Interviewer: The site on the acyl-CoA thioesterase YigI is a set of strands and a positively charged loop, where greasy side chains lie among polar ones. How does a 90-residue helical minibinder cover such a mixed surface?

Target: MPHEYLELVRQPHQTVNPLLAFLGIEVTEITTERAVLHLPIKPEFLQGADVVAGGILATLLDETMAHAVLGGTPTGTRTATIDMNISYLRPVGAEAIVICEARVIQRGKRIIFVEGTARVNEREVARSTASFLPV

Starting binder: SRVERHVEELRRQYLKYRARFRVARAAGDHEGQVDAATLMLRVVYATFRSAGAAPAGSPDRRAYLALFDEIDADPSFDAMMDFLEERFIN

A model of the two together, with the target as the first chain:
Amino acid sequence: MPHEYLELVRQPHQTVNPLLAFLGIEVTEITTERAVLHLPIKPEFLQGADVVAGGILATLLDETMAHAVLGGTPTGTRTATIDMNISYLRPVGAEAIVICEARVIQRGKRIIFVEGTARVNEREVARSTASFLPV
Amino acid sequence: SRVERHVEELRRQYLKYRARFRVARAAGDHEGQVDAATLMLRVVYATFRSAGAAPAGSPDRRAYLALFDEIDADPSFDAMMDFLEERFIN
């Protein structure tokens, strides 16, 4: 059965995930093993050199990977990030739209391993892996 | 090969830290259990990072994921995860 949360979080102006709403992160796709989210860059995300802060990209990657996990997780089960690694490959400037794709690599009994990639104009700007604990 | 040697090194590290966890658990050494469990998890994270750096579908990725499957099947890993979850979630 699909998560009610997963149906609601995809809607415009959703209220079930305040962090996504606050940052303006939008859901493009969530399946049982994959998720795609995107983020139009706001001026508030820029450091003093017109470059998006790495923490913004980290948040987008973490949320995208978490939603890939949730797509295949039973209703009522939550998930927590317990490890996350990011490689920042290219700077992201003002007015960019960051598209982030995550895919579950392995669903262990106790730990779920996920990878994510953030792109601007089809070019990778960051890659990530993370481990999730179902709770 | 380089990947085979790396997988073997990761397996050796896991078994070392598992032994420390077992000793600490038998002794009722709570801090020792936390320390060993953290090191066991760090081996799992390194295994996943190495799998992630290998191309999707490659023999290299499969080798790292096979090591994870061994660890995931280990009853001592279950015991370690139960120990951490009681602390982390409570």

Designer: In the starting model, helix 2 lies across the strands, helix 3 runs beside target residues I105 to K109, and helix 4 gathers acidic side chains around target R110. All structures and binding outcomes here are computed, not measured. Each round edits the best design so far, the template.

Interviewer: What does A56Y do, in a binder loop?

Designer: It is predicted to impair binding greatly. Alanine has no lasting contact, and tyrosine only grazes target R103 and E115. Elsewhere, new contacts form, but binder R49 loses its hydrogen bond to target N85, and binder M81 leaves target I111. The bulky ring may shift how the binder sits.

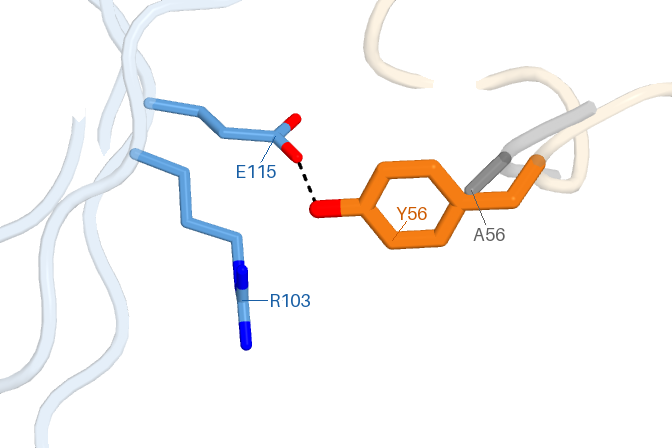
A56Y near target R103 and E115, with the old side chain gray, the new one orange and target residues blue. Dashes in these pictures mark polar contacts in a single prediction; the description keeps to bonds found in a majority of the models.

Interviewer: And F77R, on helix 4?

Designer: That is predicted to impair binding severely. Phenylalanine rests against target R110 and I111, whereas the arginine variant cannot be placed reliably on the target. A positive charge beside R110 is a plausible cause.

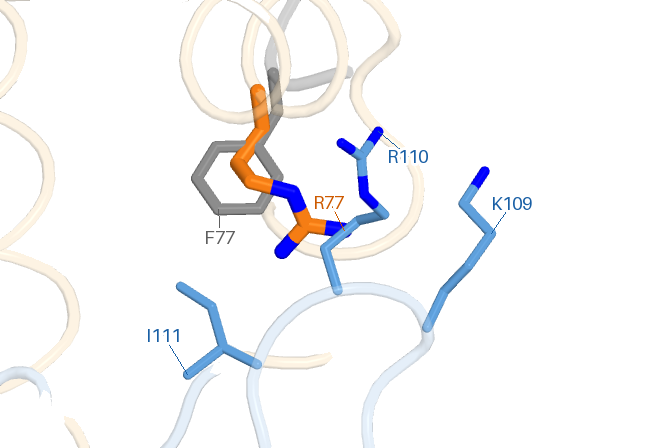
F77R with target K109, R110 and I111.

Interviewer: What about R61D on helix 3 with E85I on helix 4?

Designer: Together they are predicted to impair binding greatly. The template has salt bridges from binder R61 to target E115 and from binder E85 to target R110. The edits remove the means to make either, and no dependable complex emerges. Their separate effects are unknown.

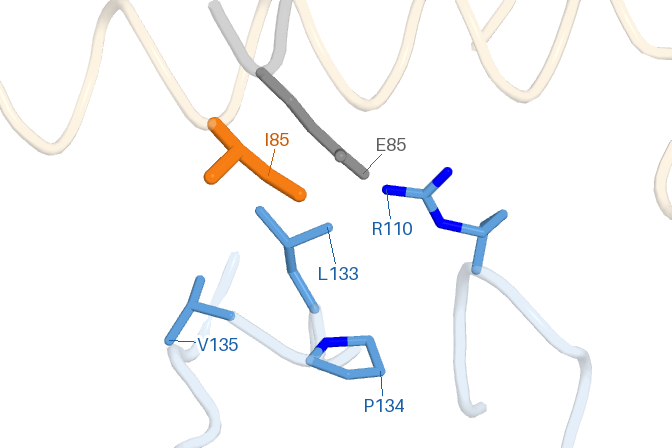
E85I with target R110, L133, P134 and V135.

Interviewer: How does I89W fare, at the end of helix 4?

Designer: It is predicted to improve binding, and it enters the template. Isoleucine touches target V135, while tryptophan lies against target I82 and L133. The broad ring probably covers that hydrophobic patch well enough to outweigh a lost hydrogen bond between binder R49 and target N85.

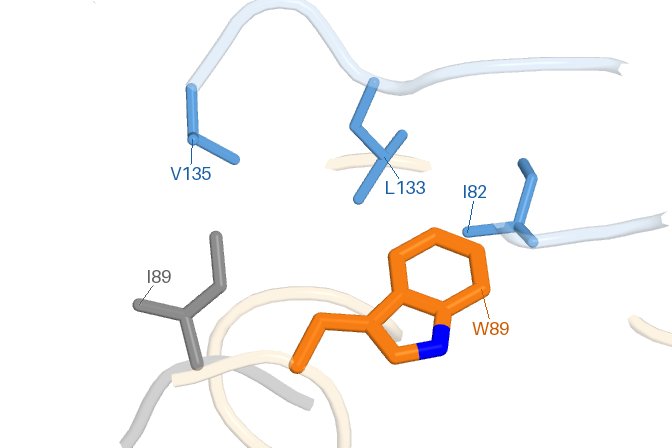
I89W with target I82, L133 and V135.

Interviewer: What happens with F77M?

Designer: Methionine is predicted to impair binding. It keeps the contact with target I111 but gives up R110. A flat ring may suit the arginine better than a flexible chain does.

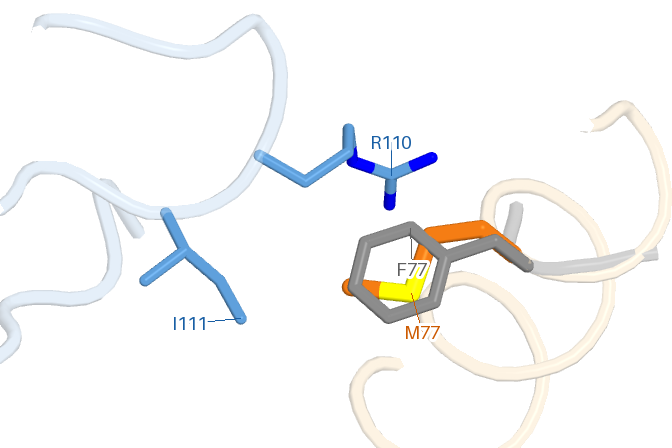
F77M with target R110 and I111.

Interviewer: And F48E, on helix 2?

Designer: This edit is predicted to improve binding greatly, and it is carried forward. Phenylalanine leans on target I111 and F113. Glutamate still touches F113, and it hydrogen bonds to the side chains of target N85, T129 and S131 and the backbone of A130 and S131. Binder V44 and F68 also gain hydrophobic contacts. A carboxylate can accept several hydrogen bonds, which seems to repay the cost of sitting near the negative target D83.

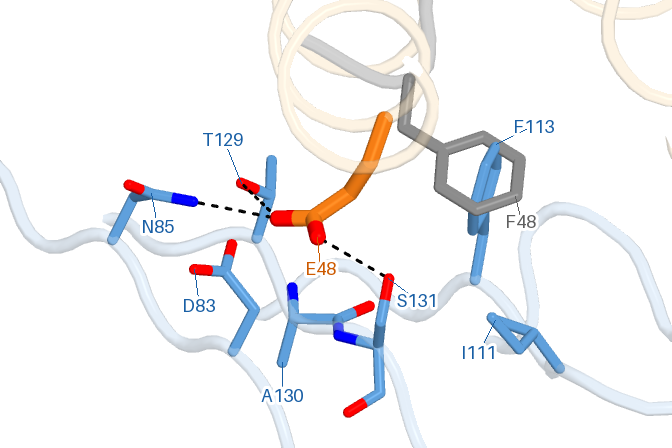
F48E with target D83, N85, I111, F113, T129, A130 and S131.

Interviewer: What does L65A do on helix 3?

Designer: It is predicted to impair binding. Leucine spans target I105, Q106 and F113, while alanine offers just a backbone hydrogen bond to Q106. A methyl group may be too small to cover this spot.

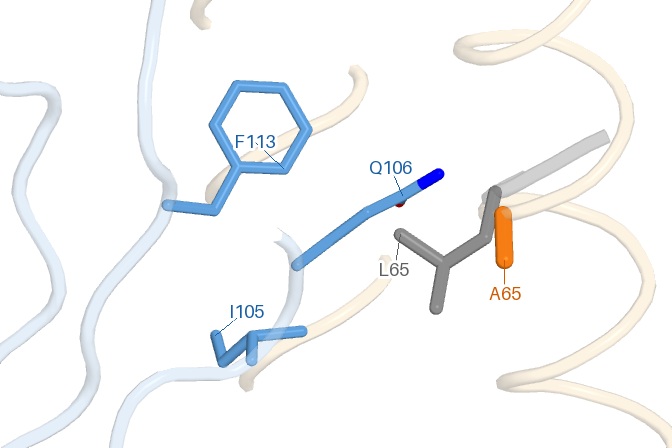
L65A with target I105, Q106 and F113.

Interviewer: How about E85F?

Designer: Predicted binding is about the same, so the template keeps glutamate. The ring trades the salt bridge to target R110 for contact with target I82, which binder W89 then loses. Gains and losses appear to cancel.

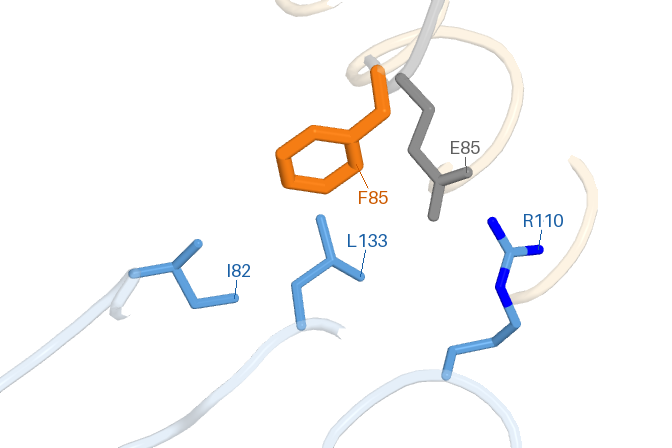
E85F with target I82, R110 and L133.

Interviewer: Suppose a round pairs G52A on helix 2 with D78E on helix 4?

Designer: The pair is predicted to impair binding. Alanine, like glycine, only skims the target. Binder E78 keeps the salt bridge to target R110 but lacks aspartate's backbone hydrogen bond to it, and binder E48 loses its bond to target N85. Either edit could be responsible.

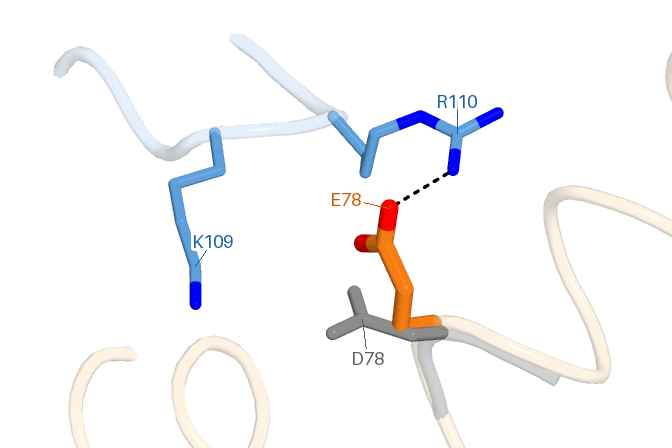
D78E with target K109 and R110.

Interviewer: And L65V with A73Q, both on helix 3?

Designer: They leave predicted binding essentially unchanged and are not kept. Valine reaches only target Q106, and glutamine loses alanine's faint touch on target K109. However, binder T47 and R61 pick up target F113 and I105 respectively, which may make up for the missing leucine.

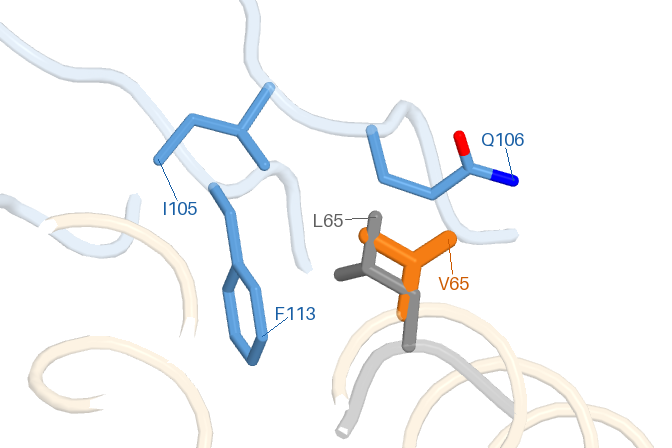
L65V with target I105, Q106 and F113.

Interviewer: What about G52T alone?

Designer: Threonine is predicted to impair binding sharply. It presses on target E115 and T129, which glycine hardly reaches, while binder E48 loses hydrogen bonds to target N85 and the A130 backbone. Added bulk here probably pushes the glutamate off its partners.

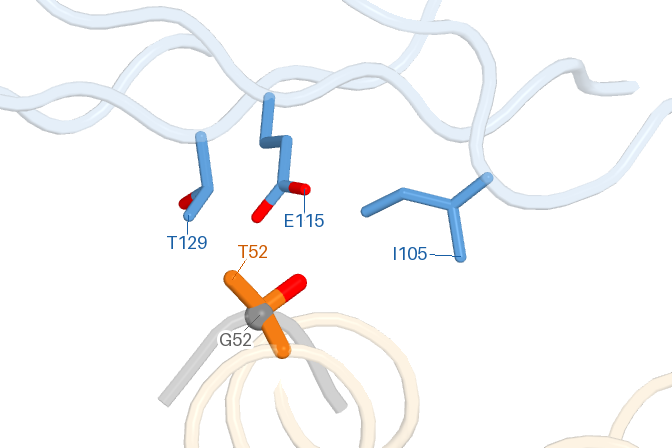
G52T with target I105, E115 and T129.

Interviewer: What comes of F77H with F83V, on helix 4?

Designer: The combination is predicted to improve binding, and both edits join the template. Histidine keeps a ring against target R110 but lets go of I111, and binder position 83 has no persistent contact before or after. The backbone of binder G52 gains a hydrogen bond to target R127. These contacts don't clearly explain the gain, and neither edit can be credited alone.

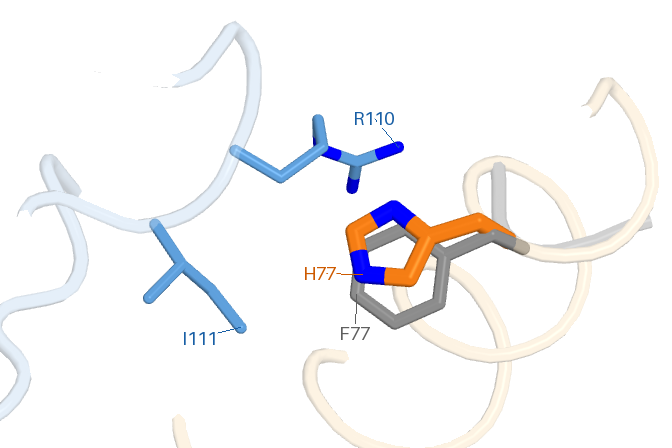
F77H with target R110 and I111.

Interviewer: And E48V with F68W, on helices 2 and 3?

Designer: They are predicted to impair binding greatly. Valine touches target F113 but cannot make glutamate's hydrogen bonds. Tryptophan holds target Q106 and F113 while losing G108 and I111, and some bonds to target K109 disappear too. Both edits may contribute.

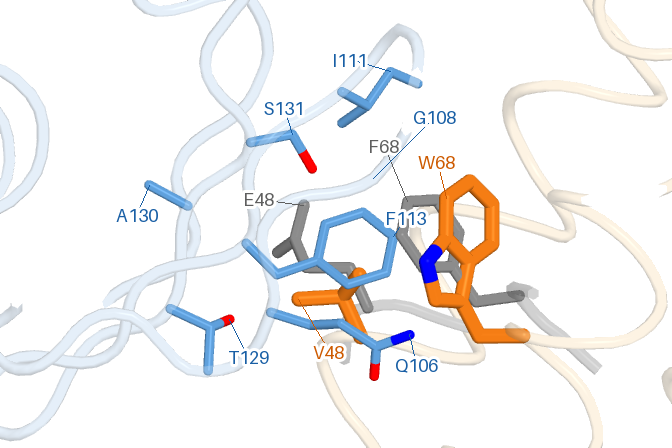
E48V and F68W with target Q106, G108, I111, F113, T129, A130 and S131.

Interviewer: How does L65F compare with the template?

Designer: It is predicted to impair binding. The ring retains target I105 and Q106 but misses F113, so shape seems to matter here as well as hydrophobicity.

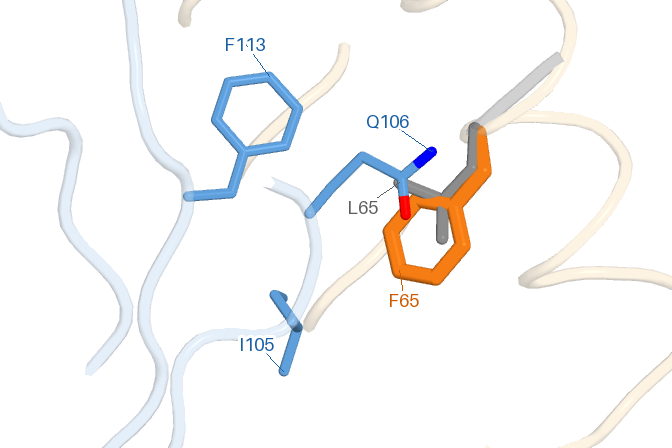
L65F with target I105, Q106 and F113.

Interviewer: What does F68Y change?

Designer: Predicted binding holds about level, and phenylalanine stays. Tyrosine exchanges packing against target I111 for a hydrogen bond to its backbone, apparently an even trade.

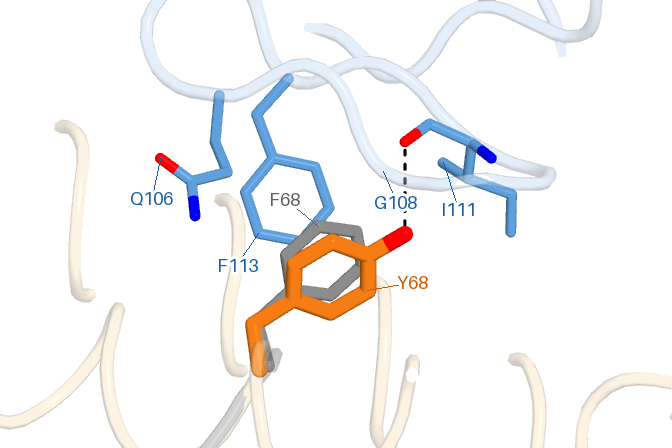
F68Y with target Q106, G108, I111 and F113.

Interviewer: And E48F?

Designer: Restoring phenylalanine is predicted to impair binding greatly. It meets target I111 and F113 again, but the hydrogen bond network vanishes, and binder V44 and F68 lose their hold on F113. As a single edit, it supports the inference that this spot prefers a polar partner.

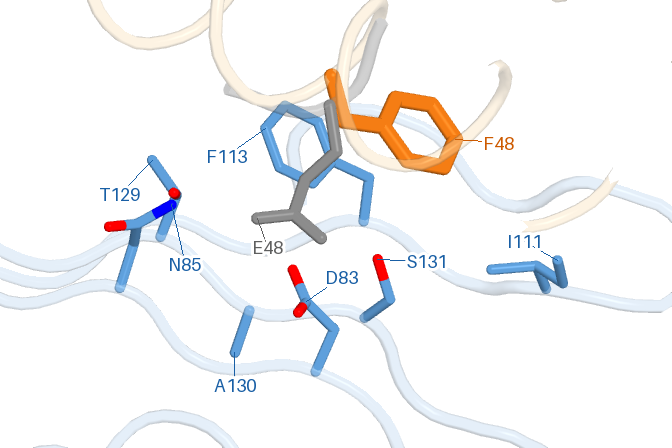
E48F with target D83, N85, I111, F113, T129, A130 and S131.

Interviewer: What about D82A, on helix 4?

Designer: That edit is predicted to impair binding. The salt bridge to target R110 goes, and alanine makes no steady contact in its place. Binder H77 and D78 also lose contacts with R110, suggesting that the aspartate helps position the arginine.

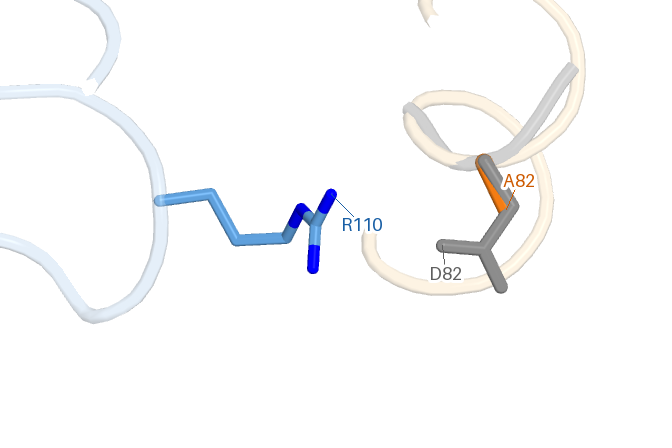
D82A with target R110.

Interviewer: And a round with Y45L, on helix 2, plus F68Y?

Designer: Together they are predicted to impair binding. Leucine still touches target I82 and D83, but loses S131 and the hydrogen bond to the I82 backbone. Binder E48 also loses its bond to the target S131 backbone. Binder Y68 bonds to the target I111 backbone, and binder R49 gains a salt bridge to target D83. Since F68Y alone is about neutral, Y45L is the likelier cause.

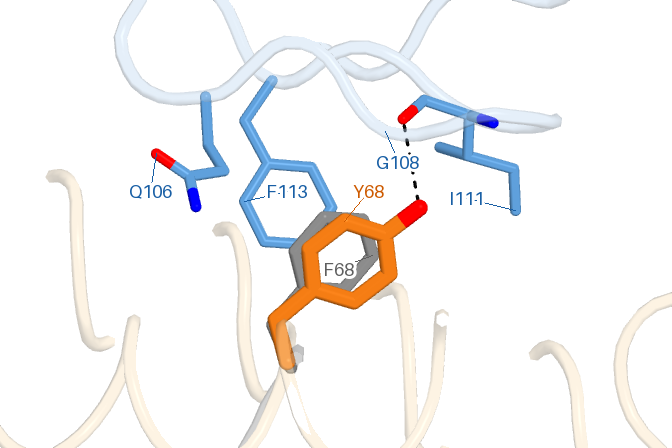
F68Y with target Q106, G108, I111 and F113.

Interviewer: Which design ranks highest overall?

Designer: The one carrying F48E, F77H, F83V and I89W. It is predicted to bind far better than the start, and its interface is modelled with confidence.

Its sequence: SRVERHVEELRRQYLKYRARFRVARAAGDHEGQVDAATLMLRVVYATERSAGAAPAGSPDRRAYLALFDEIDADPSHDAMMDVLEERFWN

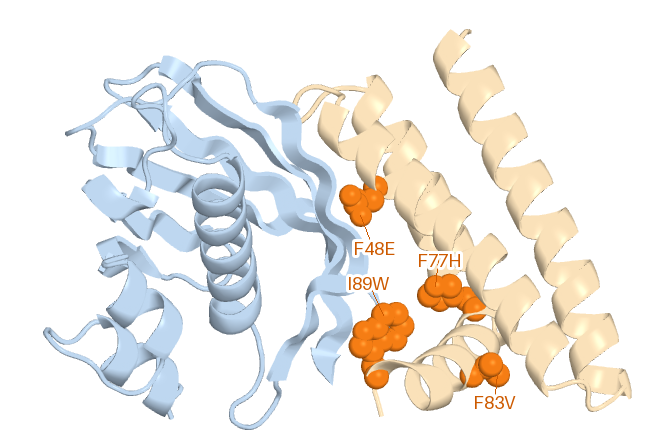
The final complex, with the target pale blue, the binder pale orange and side chains that differ from the start as orange spheres.

Interviewer: So what does this target want from a binder?

Designer: On helix 2, the predictions favor glutamate at 48 to hydrogen bond with the strands, tyrosine at 45 to reach the target I82 backbone, and glycine at 52 to leave room. On helix 3 they favor leucine at 65, with valine tolerated alongside A73Q, and phenylalanine or tyrosine at 68. Arginine at 61 pairs with target E115, though its contribution is never isolated.

On helix 4 they favor acidic residues around target R110, notably aspartate at 82, while the acid at 85 can give way to phenylalanine. They also favor a ring at 77, with histidine ranking best in the company of F83V, and tryptophan at 89 over target I82 and L133. They disfavor arginine or methionine at 77, alanine or phenylalanine at 65, tyrosine at 56, added bulk at 52, and a hydrophobic residue in place of the glutamate at 48.